Editing a minibinder against a bacterial SCP2 domain-containing protein

Target: MRFLTAEWVDALDAALDAAHDVAEATRGIELVVQQEIHFAPEGDSAFHMSFQRGRVSARHGRHAEPDICFSQDYDTAVAIATGRLSAQTAFLQHRLRVQGDVVRLLEYQGALARVADVFAQLRENTEY

Starting binder: SKEYSLIEKIVVAIDLANGGKTKEEIEEKLKYNKDEKYIRKILEAILKDNYGDEGKKQLRKMIEFFKKNGNYKAAKIVEEFLKEVQ

Folding the sequences together gives this model.
């Protein structure tokens, strides 16, 4: 699967749905996190993850009302995903913008840790 | 310091949400406490990424979050930063 394609987002959605530790960690959470990607090989794209009290889904495209939006170029996203650049560094260098309700990130860090495990699971079958 | 690690959790959560590293990989890095300059850069980036008054609104929410959880020193760090940029 090529990174950040619709196929990749579908695989993310399936992996999130199958991850029972994600379901447990997210039971008390309602949140929409959107990713905006610029200059991908097929053009600009977006996807979003929706947390609905123990159900976490990923969908291609924009959500109408995301709580948090991350914006970055495709090359930045690849550098983060492949470990050449930390997302922390990208944020401080303004290569990754974070807009919206950032305090929710503090509140839900434990749940985000379980989601990060799913991202790590996908790396084995992802083309960058 | 402990207060710095509480504010640093913003960038940890950003890392987790963007699929760069697992919590375990990030926790090794957090063993090295950052200085005040690093913490200021985090707070400055929150202001810069958001338009109008939204960045300051988010910092005020962060202050309330820390106070609600009894983290008064962390709240004060953010309060002092806001005074400087107003």
């Amino acid at each position: 699967m090529r990174f950040l394609t619709a196929e990749w987002v579908d695989a993310l959605d399936a992996a999130l749905d199958a991850a029972h530790d994600v379901a447990e960690a997210t039971r008390g959470i309602e949140l929409v996190v959107q990713q905006e990607i610029h200059f991908a090989p097929e053009g600009d794209s977006a996807f979003h993850m929706s947390f609905q009290r123990g159900r976490v889904s990923a969908r291609h495209g924009r959500h109408a009302e995301p709580d948090i939006c991350f914006s970055q170029d495709y090359d930045t996203a690849v550098a983060i995903a492949t470990g050449r650049l930390s997302a922390q560094t990208a944020f401080l260098q303004h290569r990754l913008r974070v807009q919206g309700d950032v305090v929710r990130l503090l509140e839900y860090q434990g749940a985000l840790a379980r989601v990060a495990d799913v991202f790590a699971q996908l790396r084995e079958n992802t083309e960058y | 310091s402990k207060e710095y690690s509480l504010i640093e959790k913003i960038v940890v959560a950003i890392d987790l949400a963007n699929g760069g590293k697992t919590k375990e990989e990030i926790e090794e890095k957090l063993k090295y406490n950052k200085d005040e300059k690093y913490i200021r850069k985090i707070l400055e980036a929150i202001l810069k990424d958001n338009y109008g008054d939204e960045g300051k609104k988010q910092l005020r929410k962060m202050i309330e979050f820390f106070k609600k959880n009894g983290n008064y020193k962390a709240a004060k760090i953010v309060e002092e930063f806001l005074k400087e940029v107003q």

All structures and binding changes here come from a model's predictions for each mutant, not from measurements.

The first mutant changes binder Asp49 to Met (helix 3) and Gln58 to Phe (helix 4), which hydrogen-bond to target strand Arg97–Gln99 and to Gly100 and Val102, respectively. Would dropping it mean missing a better binder? No, predicted binding falls sharply, and no reliable complex emerges. Neither greasy replacement can hydrogen-bond through its side chain.

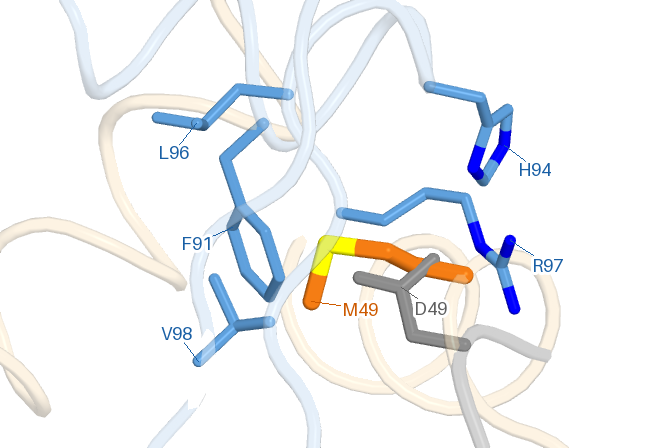
Asp49 to Met overlaid on the parent pose near target Arg97 and Val98, with old side chains gray, new ones orange and target residues blue. Dashes in these pictures mark polar contacts in a single prediction; some don't hold up in repeat predictions, and the text doesn't count them.

Binder Lys41 (helix 3) grazes target Leu92, while Gln58 bonds to the backbone of target Gly100 and Val102. Do Lys41 to Asp and Gln58 to Ser raise binding? No, predicted binding drops. Ser58 keeps only the Gly100 bond, perhaps lacking glutamine's reach.

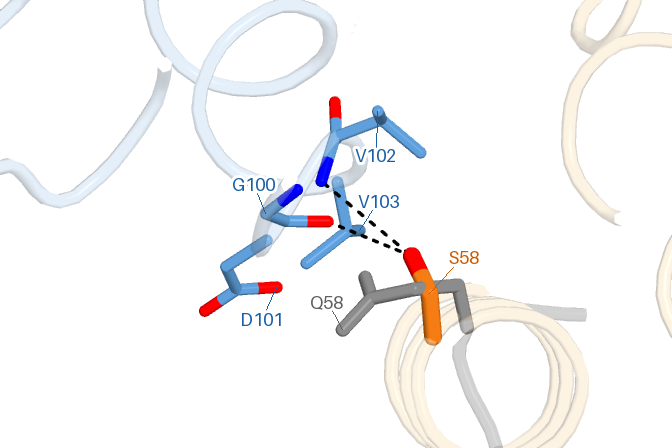
Gln58 to Ser beside target Gly100 and Val102.

In binder helix 1, Val12 touches target Gln109 and Ala13 touches target Leu105. Is a colleague right that Val12 to Tyr with Ala13 to Ile binds more poorly? Yes, much more poorly in the prediction. Ile13 gains contacts, but Tyr12 finds no stable partner and binder Asp15 loses target Gln88, suggesting that added bulk unsettles the helix.

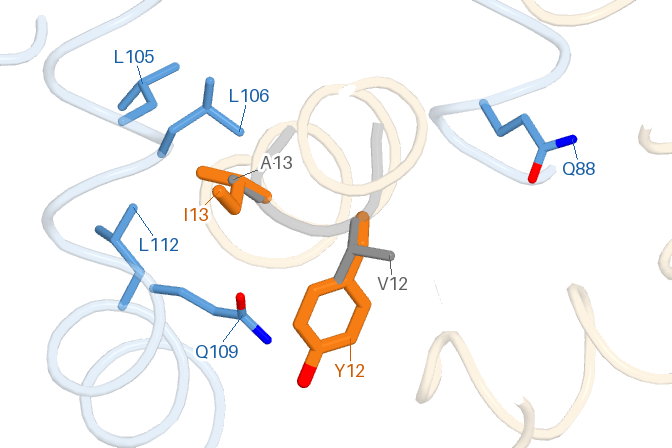
Val12 to Tyr and Ala13 to Ile near target Leu105 and Gln109.

Binder loop residue Tyr51 hydrogen-bonds to target Arg97, and Phe65 (helix 4) rests on target Val103, Leu106 and Glu107. Can Tyr51 to Phe with Phe65 to Tyr out-bind the parent sequence? No, the model gives a tie. Tyr65 keeps its partners, and the hydrogen bond that Phe51 forfeits seems dispensable.

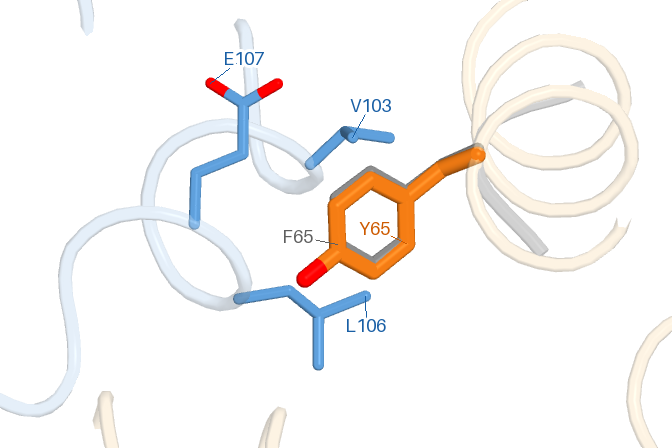
Phe65 to Tyr against target Val103, Leu106 and Glu107.

Binder loop residues Gly19 and Thr22 respectively bond to target Arg123 and skim target Ala116; Ile42 (helix 3) skims target Phe91, and Phe65 covers target Val103, Leu106 and Glu107. Is combining Gly19 to Pro, Thr22 to Phe, Ile42 to Ala and Phe65 to Leu worth pursuing? No, predicted binding is far worse. Pro19 trades its bond for aromatic contacts, and Leu65 keeps only Leu106. Rigid proline may reshape the loop.

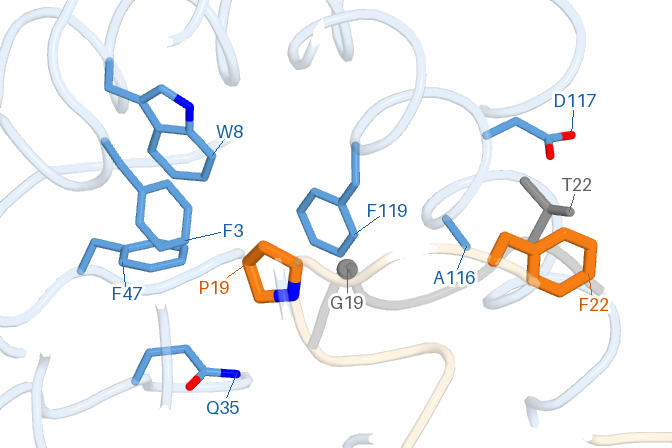
Gly19 to Pro and Thr22 to Phe near target Phe3, Trp8 and Phe119.

In binder helix 1, Val11 touches target Gln88 and Phe91, and Leu16 touches target Leu112, Ala113 and Ala116. What is the predicted effect of Val11 to Ser with Leu16 to Asp? Negative. Ser11 loses Phe91, and Asp16 puts a charge against the same nonpolar partners, which is probably costly.

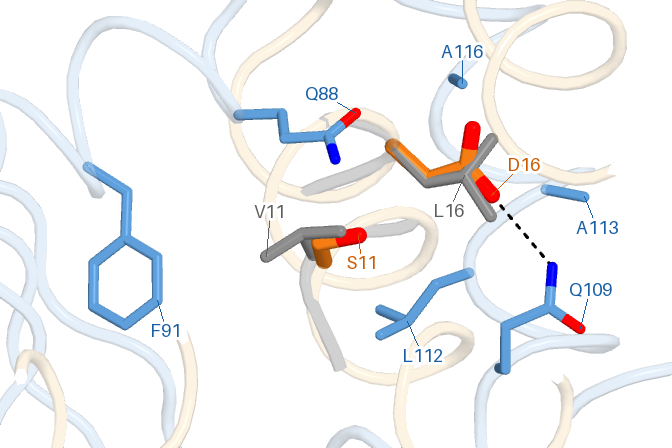
Val11 to Ser and Leu16 to Asp near target Phe91 and Leu112.

Binder Leu16 lies on the target helix around Leu112, and loop residue Asn50 bonds to the backbone of target Val98 and Gly100. Would skipping Leu16 to Tyr with Asn50 to Phe mean missing a better binder? Yes, predicted binding improves, and this becomes the parent sequence. Tyr16 adds contact with target Gln109 and a backbone bond to Ala116, while Phe50 covers target Val98 through Gly100 and Val102. Either ring may help by burying more surface.

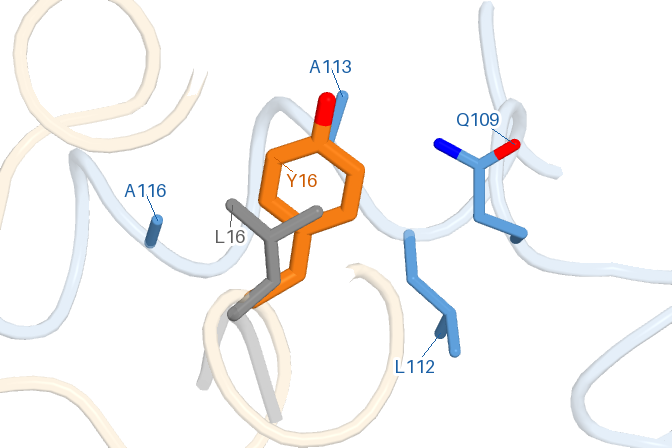
Leu16 to Tyr beside target Gln109, Leu112, Ala113 and Ala116.

Binder Ala17 (helix 1) touches target Phe70, Lys23 (helix 2) meets target Ala113, Arg114 and Asp117, Lys48 (helix 3) touches target His94, and Asp49 bonds to target Arg97–Gln99. Do Ala17 to Leu, Lys23 to Arg, Lys48 to Tyr and Asp49 to Ser raise binding? They do in the model, and all four enter the parent sequence. Leu17 also reaches target Val33 and Leu112, Arg23 forms a salt bridge with Asp117, Tyr48 adds a backbone bond to Arg97, and Ser49 preserves the strand bonds. Pocket filling and charge pairing may both contribute.

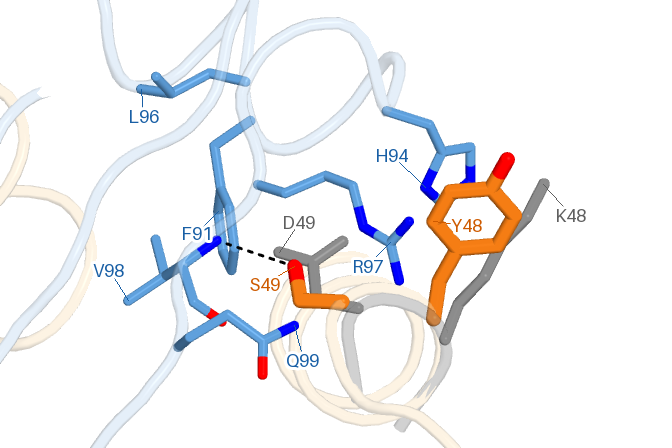
Lys48 to Tyr and Asp49 to Ser along target His94 and Arg97–Gln99.

Binder Tyr16 and Leu17 both touch target Leu112, Phe50 covers target Val98, and Tyr51 bonds to target Arg97. Does combining Tyr16 to Phe, Leu17 to Tyr, Phe50 to Asp and Tyr51 to Asp weaken binding, as a colleague thinks? Yes, greatly, by prediction, leaving no dependable pose. Trading two loop rings for charges plausibly removes useful packing.

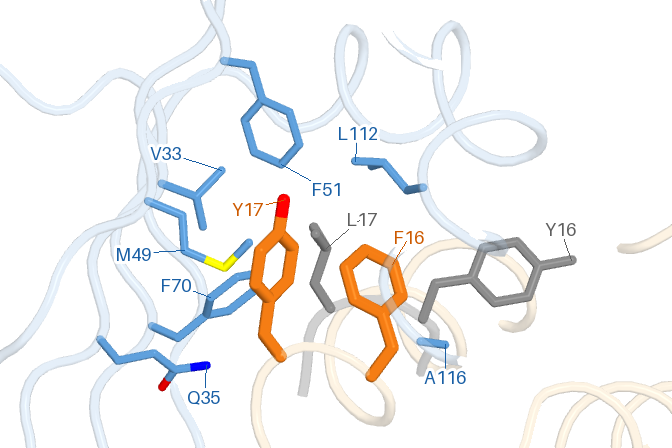
Tyr16 to Phe and Leu17 to Tyr near target Phe70 and Leu112.

Binder Leu6 (helix 1) grazes target Leu106, Val11 touches target Phe91, loop residue Lys21 bonds to target Gly83, and Lys61 (helix 4) pairs with target Asp101. Can Leu6 to Asn, Val11 to Glu, Lys21 to Leu and Lys61 to Leu together beat the parent sequence? No, predicted binding falls far short, with no trustworthy placement. Burying Glu11 and removing a salt bridge are possible causes.

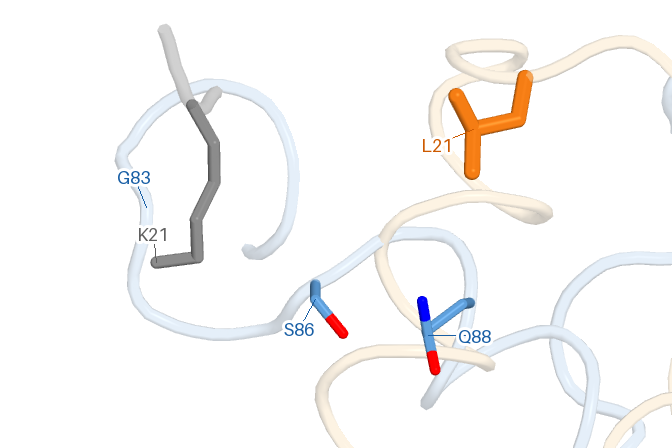
Lys21 to Leu overlaid on the parent pose near target Gly83 and Ser86.

Binder Val12 touches target Gln109, Ile14 (helix 1) touches target Phe70, Ala87 and Phe91, and Arg23 and Lys61 pair with target Asp117 and Asp101. Is combining Val12 to Ala, Ile14 to Gly, Arg23 to Tyr and Lys61 to Glu worthwhile? No, computed binding is much worse and the pose uncertain. Glycine would leave a cavity, and neither salt bridge could survive.

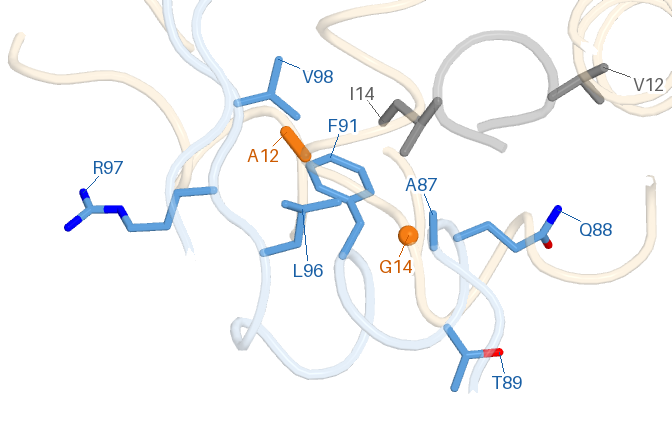
Val12 to Ala and Ile14 to Gly overlaid on the parent pose near target Ala87 and Phe91.

Binder Ile14 and Leu17 both touch target Phe70, Asp15 (helix 1) bonds to target Ala87 and Gln88, and Glu44 (helix 3) has no lasting partner. What is the predicted effect of Ile14 to Leu, Asp15 to Val, Leu17 to Trp and Glu44 to Pro? Strongly negative, without a credible complex. Valine lacks aspartate's bonding groups, tryptophan may crowd the pocket, and proline may break the helix.

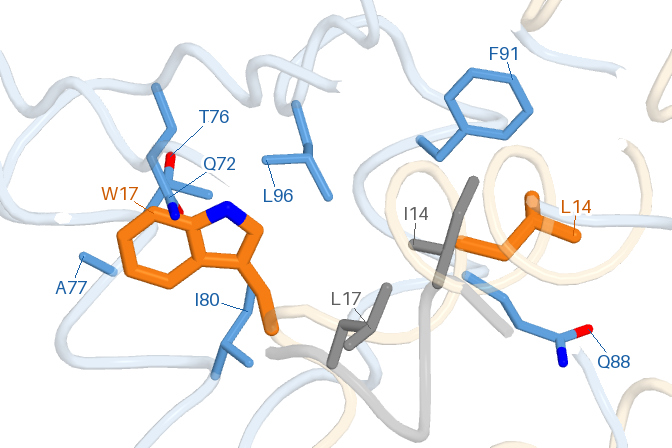
Ile14 to Leu and Leu17 to Trp overlaid on the parent pose near target Ile80 and Phe91.

Binder Leu17 sits among target Val33, Phe70 and Leu112, and Tyr48 meets target His94 and Arg97. Would discarding Leu17 to Phe with Tyr48 to Asn mean missing a better binder? No, predicted binding declines. Phe17 additionally reaches target Met49, Phe51 and Val115, and Asn48 keeps both partners. Despite small losses elsewhere, the contacts do not explain the decline.

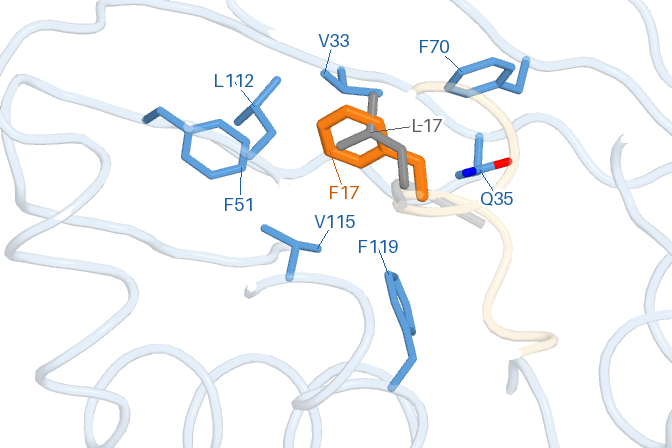
Leu17 to Phe among target Val33, Phe51, Phe70 and Leu112.

Binder Ile10 (helix 1) touches target Val102 and Leu106, Ala13 touches target Leu105, Asp15 bonds to target Gln88, and Ala45 (helix 3) touches target Phe91 and Leu92. Do Ile10 to Glu, Ala13 to Arg, Asp15 to Tyr and Ala45 to Ile raise binding? No, predicted binding plunges and no convincing pose remains. Charge and bulk at these close, largely nonpolar contacts are likely culprits.

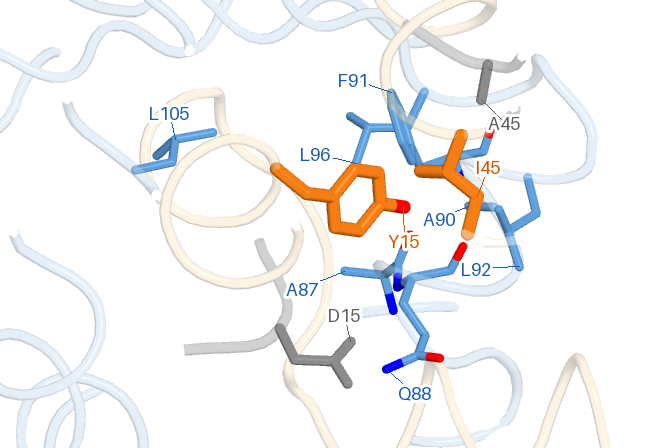
Asp15 to Tyr and Ala45 to Ile overlaid on the parent pose near target Gln88 and Phe91.

Binder Ile10, Val11 and Val12 touch target Val102, Phe91 and Gln109, respectively, and Ile26 (helix 2) grazes target Ala116. Is a colleague right that Ile10 to Leu, Val11 to Tyr, Val12 to Thr and Ile26 to Leu weaken binding? Yes, the predicted loss is large. Leu10 and Tyr11 gain partners and Thr12 bonds to Gln109, but binder Tyr38 loses target Leu92, perhaps displaced by the new ring.

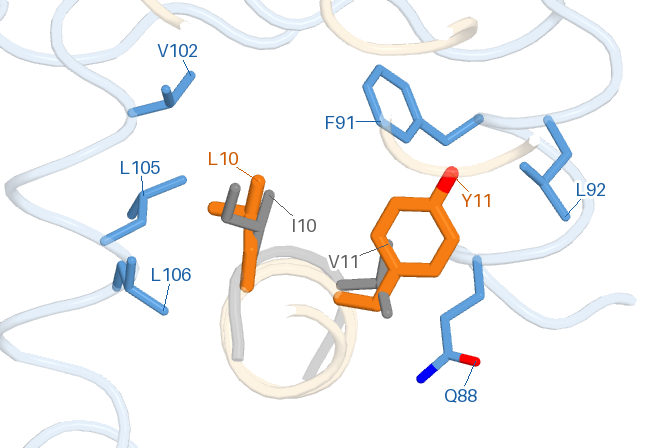
Ile10 to Leu and Val11 to Tyr near target Phe91, Leu92 and Leu106.

Binder Val11 touches target Phe91 and Leu17 touches target Phe70; in helix 3, Tyr38 bonds to target Gln88 and Lys41 grazes target Leu92. Can Val11 to Leu, Leu17 to Lys, Tyr38 to Arg and Lys41 to Glu out-bind the parent sequence? No, they fall far short in the model. The binder shifts, Lys17 has no stable partner, and Arg38 loses the bond. The greasy pocket probably disfavors lysine's charge.

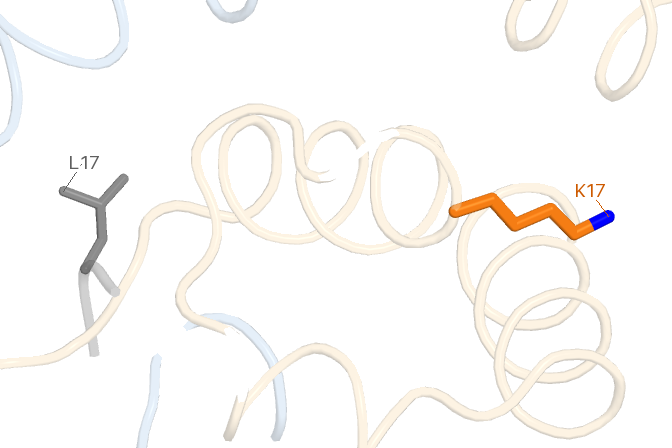
Leu17 to Lys, with the old binder overlaid on the new pose and no target residue near enough to draw.

Binder Glu44 makes no consistent target contact, and Lys61 pairs with target Asp101. Is Glu44 to Ala with Lys61 to Arg worth pursuing? Not for predicted binding, which is about unchanged. Ala44 stays clear and Arg61 keeps the salt bridge, so either positive side chain seems adequate.

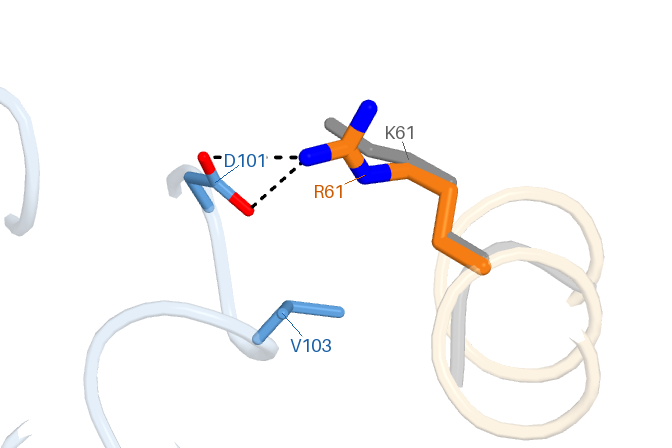
Lys61 to Arg beside target Asp101.

Binder Leu17, Ala45, Tyr48 and Phe65 touch target Phe70, Phe91, His94 and Leu106, respectively. What is the predicted effect of Leu17 to Phe, Ala45 to Gln, Tyr48 to Phe and Phe65 to Leu? Strongly negative. Phe17 and Gln45 gain contacts and Leu65 keeps its partners, but Phe48 disengages. The longer Gln45, now bonded to His94, may displace it.

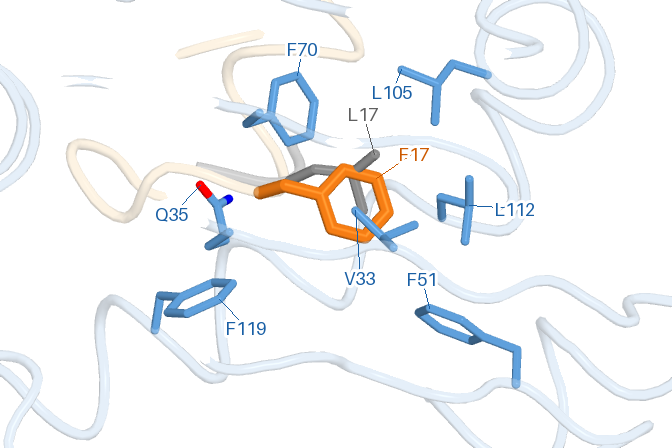
Leu17 to Phe among target Val33, Phe51, Phe70 and Leu105.

Binder Asp15 bonds to target Gln88, while Tyr48, Ser49 and Tyr51 all bond to target Arg97. Would shelving Asp15 to Glu, Tyr48 to Leu, Ser49 to Leu and Tyr51 to Trp mean missing a better binder? No, predicted binding is far weaker, with no secure pose. Like methionine earlier, Leu49 may be too bulky and nonpolar for the strand edge.

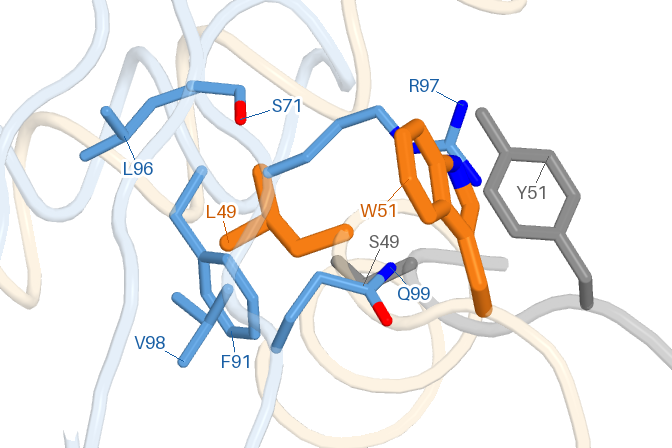
Ser49 to Leu and Tyr51 to Trp overlaid on the parent pose near target Arg97–Gln99.

The best design carries Tyr16, Leu17, Arg23, Tyr48, Ser49 and Phe50, with a confidently modelled interface and far better predicted binding than the start: SKEYSLIEKIVVAIDYLNGGKTREEIEEKLKYNKDEKYIRKILEAILYSFYGDEGKKQLRKMIEFFKKNGNYKAAKIVEEFLKEVQ

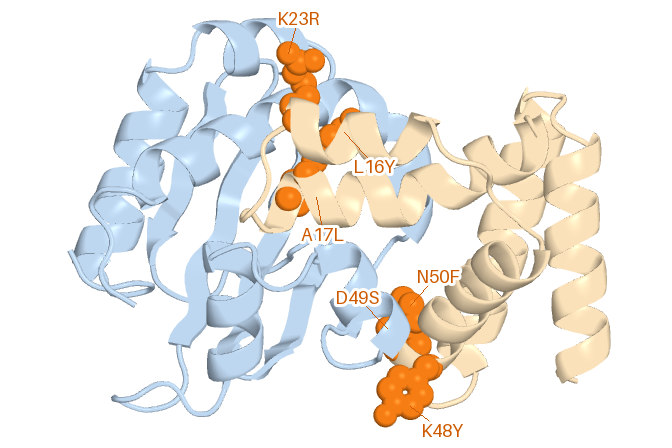
The final complex, with the target pale blue, the binder pale orange and changed side chains as orange spheres.

Because edits always came in groups, preferences at single positions are inferences. The predictions favor a snug nonpolar face on binder helix 1: Ile10 against target Val102 and Leu106, Val11 and Ile14 against target Phe91, small Ala13 against target Leu105, and Leu17 among target Val33, Phe70 and Leu112. They also favor rings at binder positions 16, 50 and 65, covering target Leu112, Val98 and Leu106, respectively.

Around that core, they favor binder Asp15 and Tyr38 bonding to target Gln88, a small polar residue at 49 along target Arg97–Gln99, Gln58 reaching the target's Gly100 and Val102 backbone, and positive side chains at 23 and 61 facing target Asp117 and Asp101. They disfavor charges on the nonpolar face and extra bulk at binder positions 13, 45 and 49, or anything larger than leucine at 17, even when it adds contacts.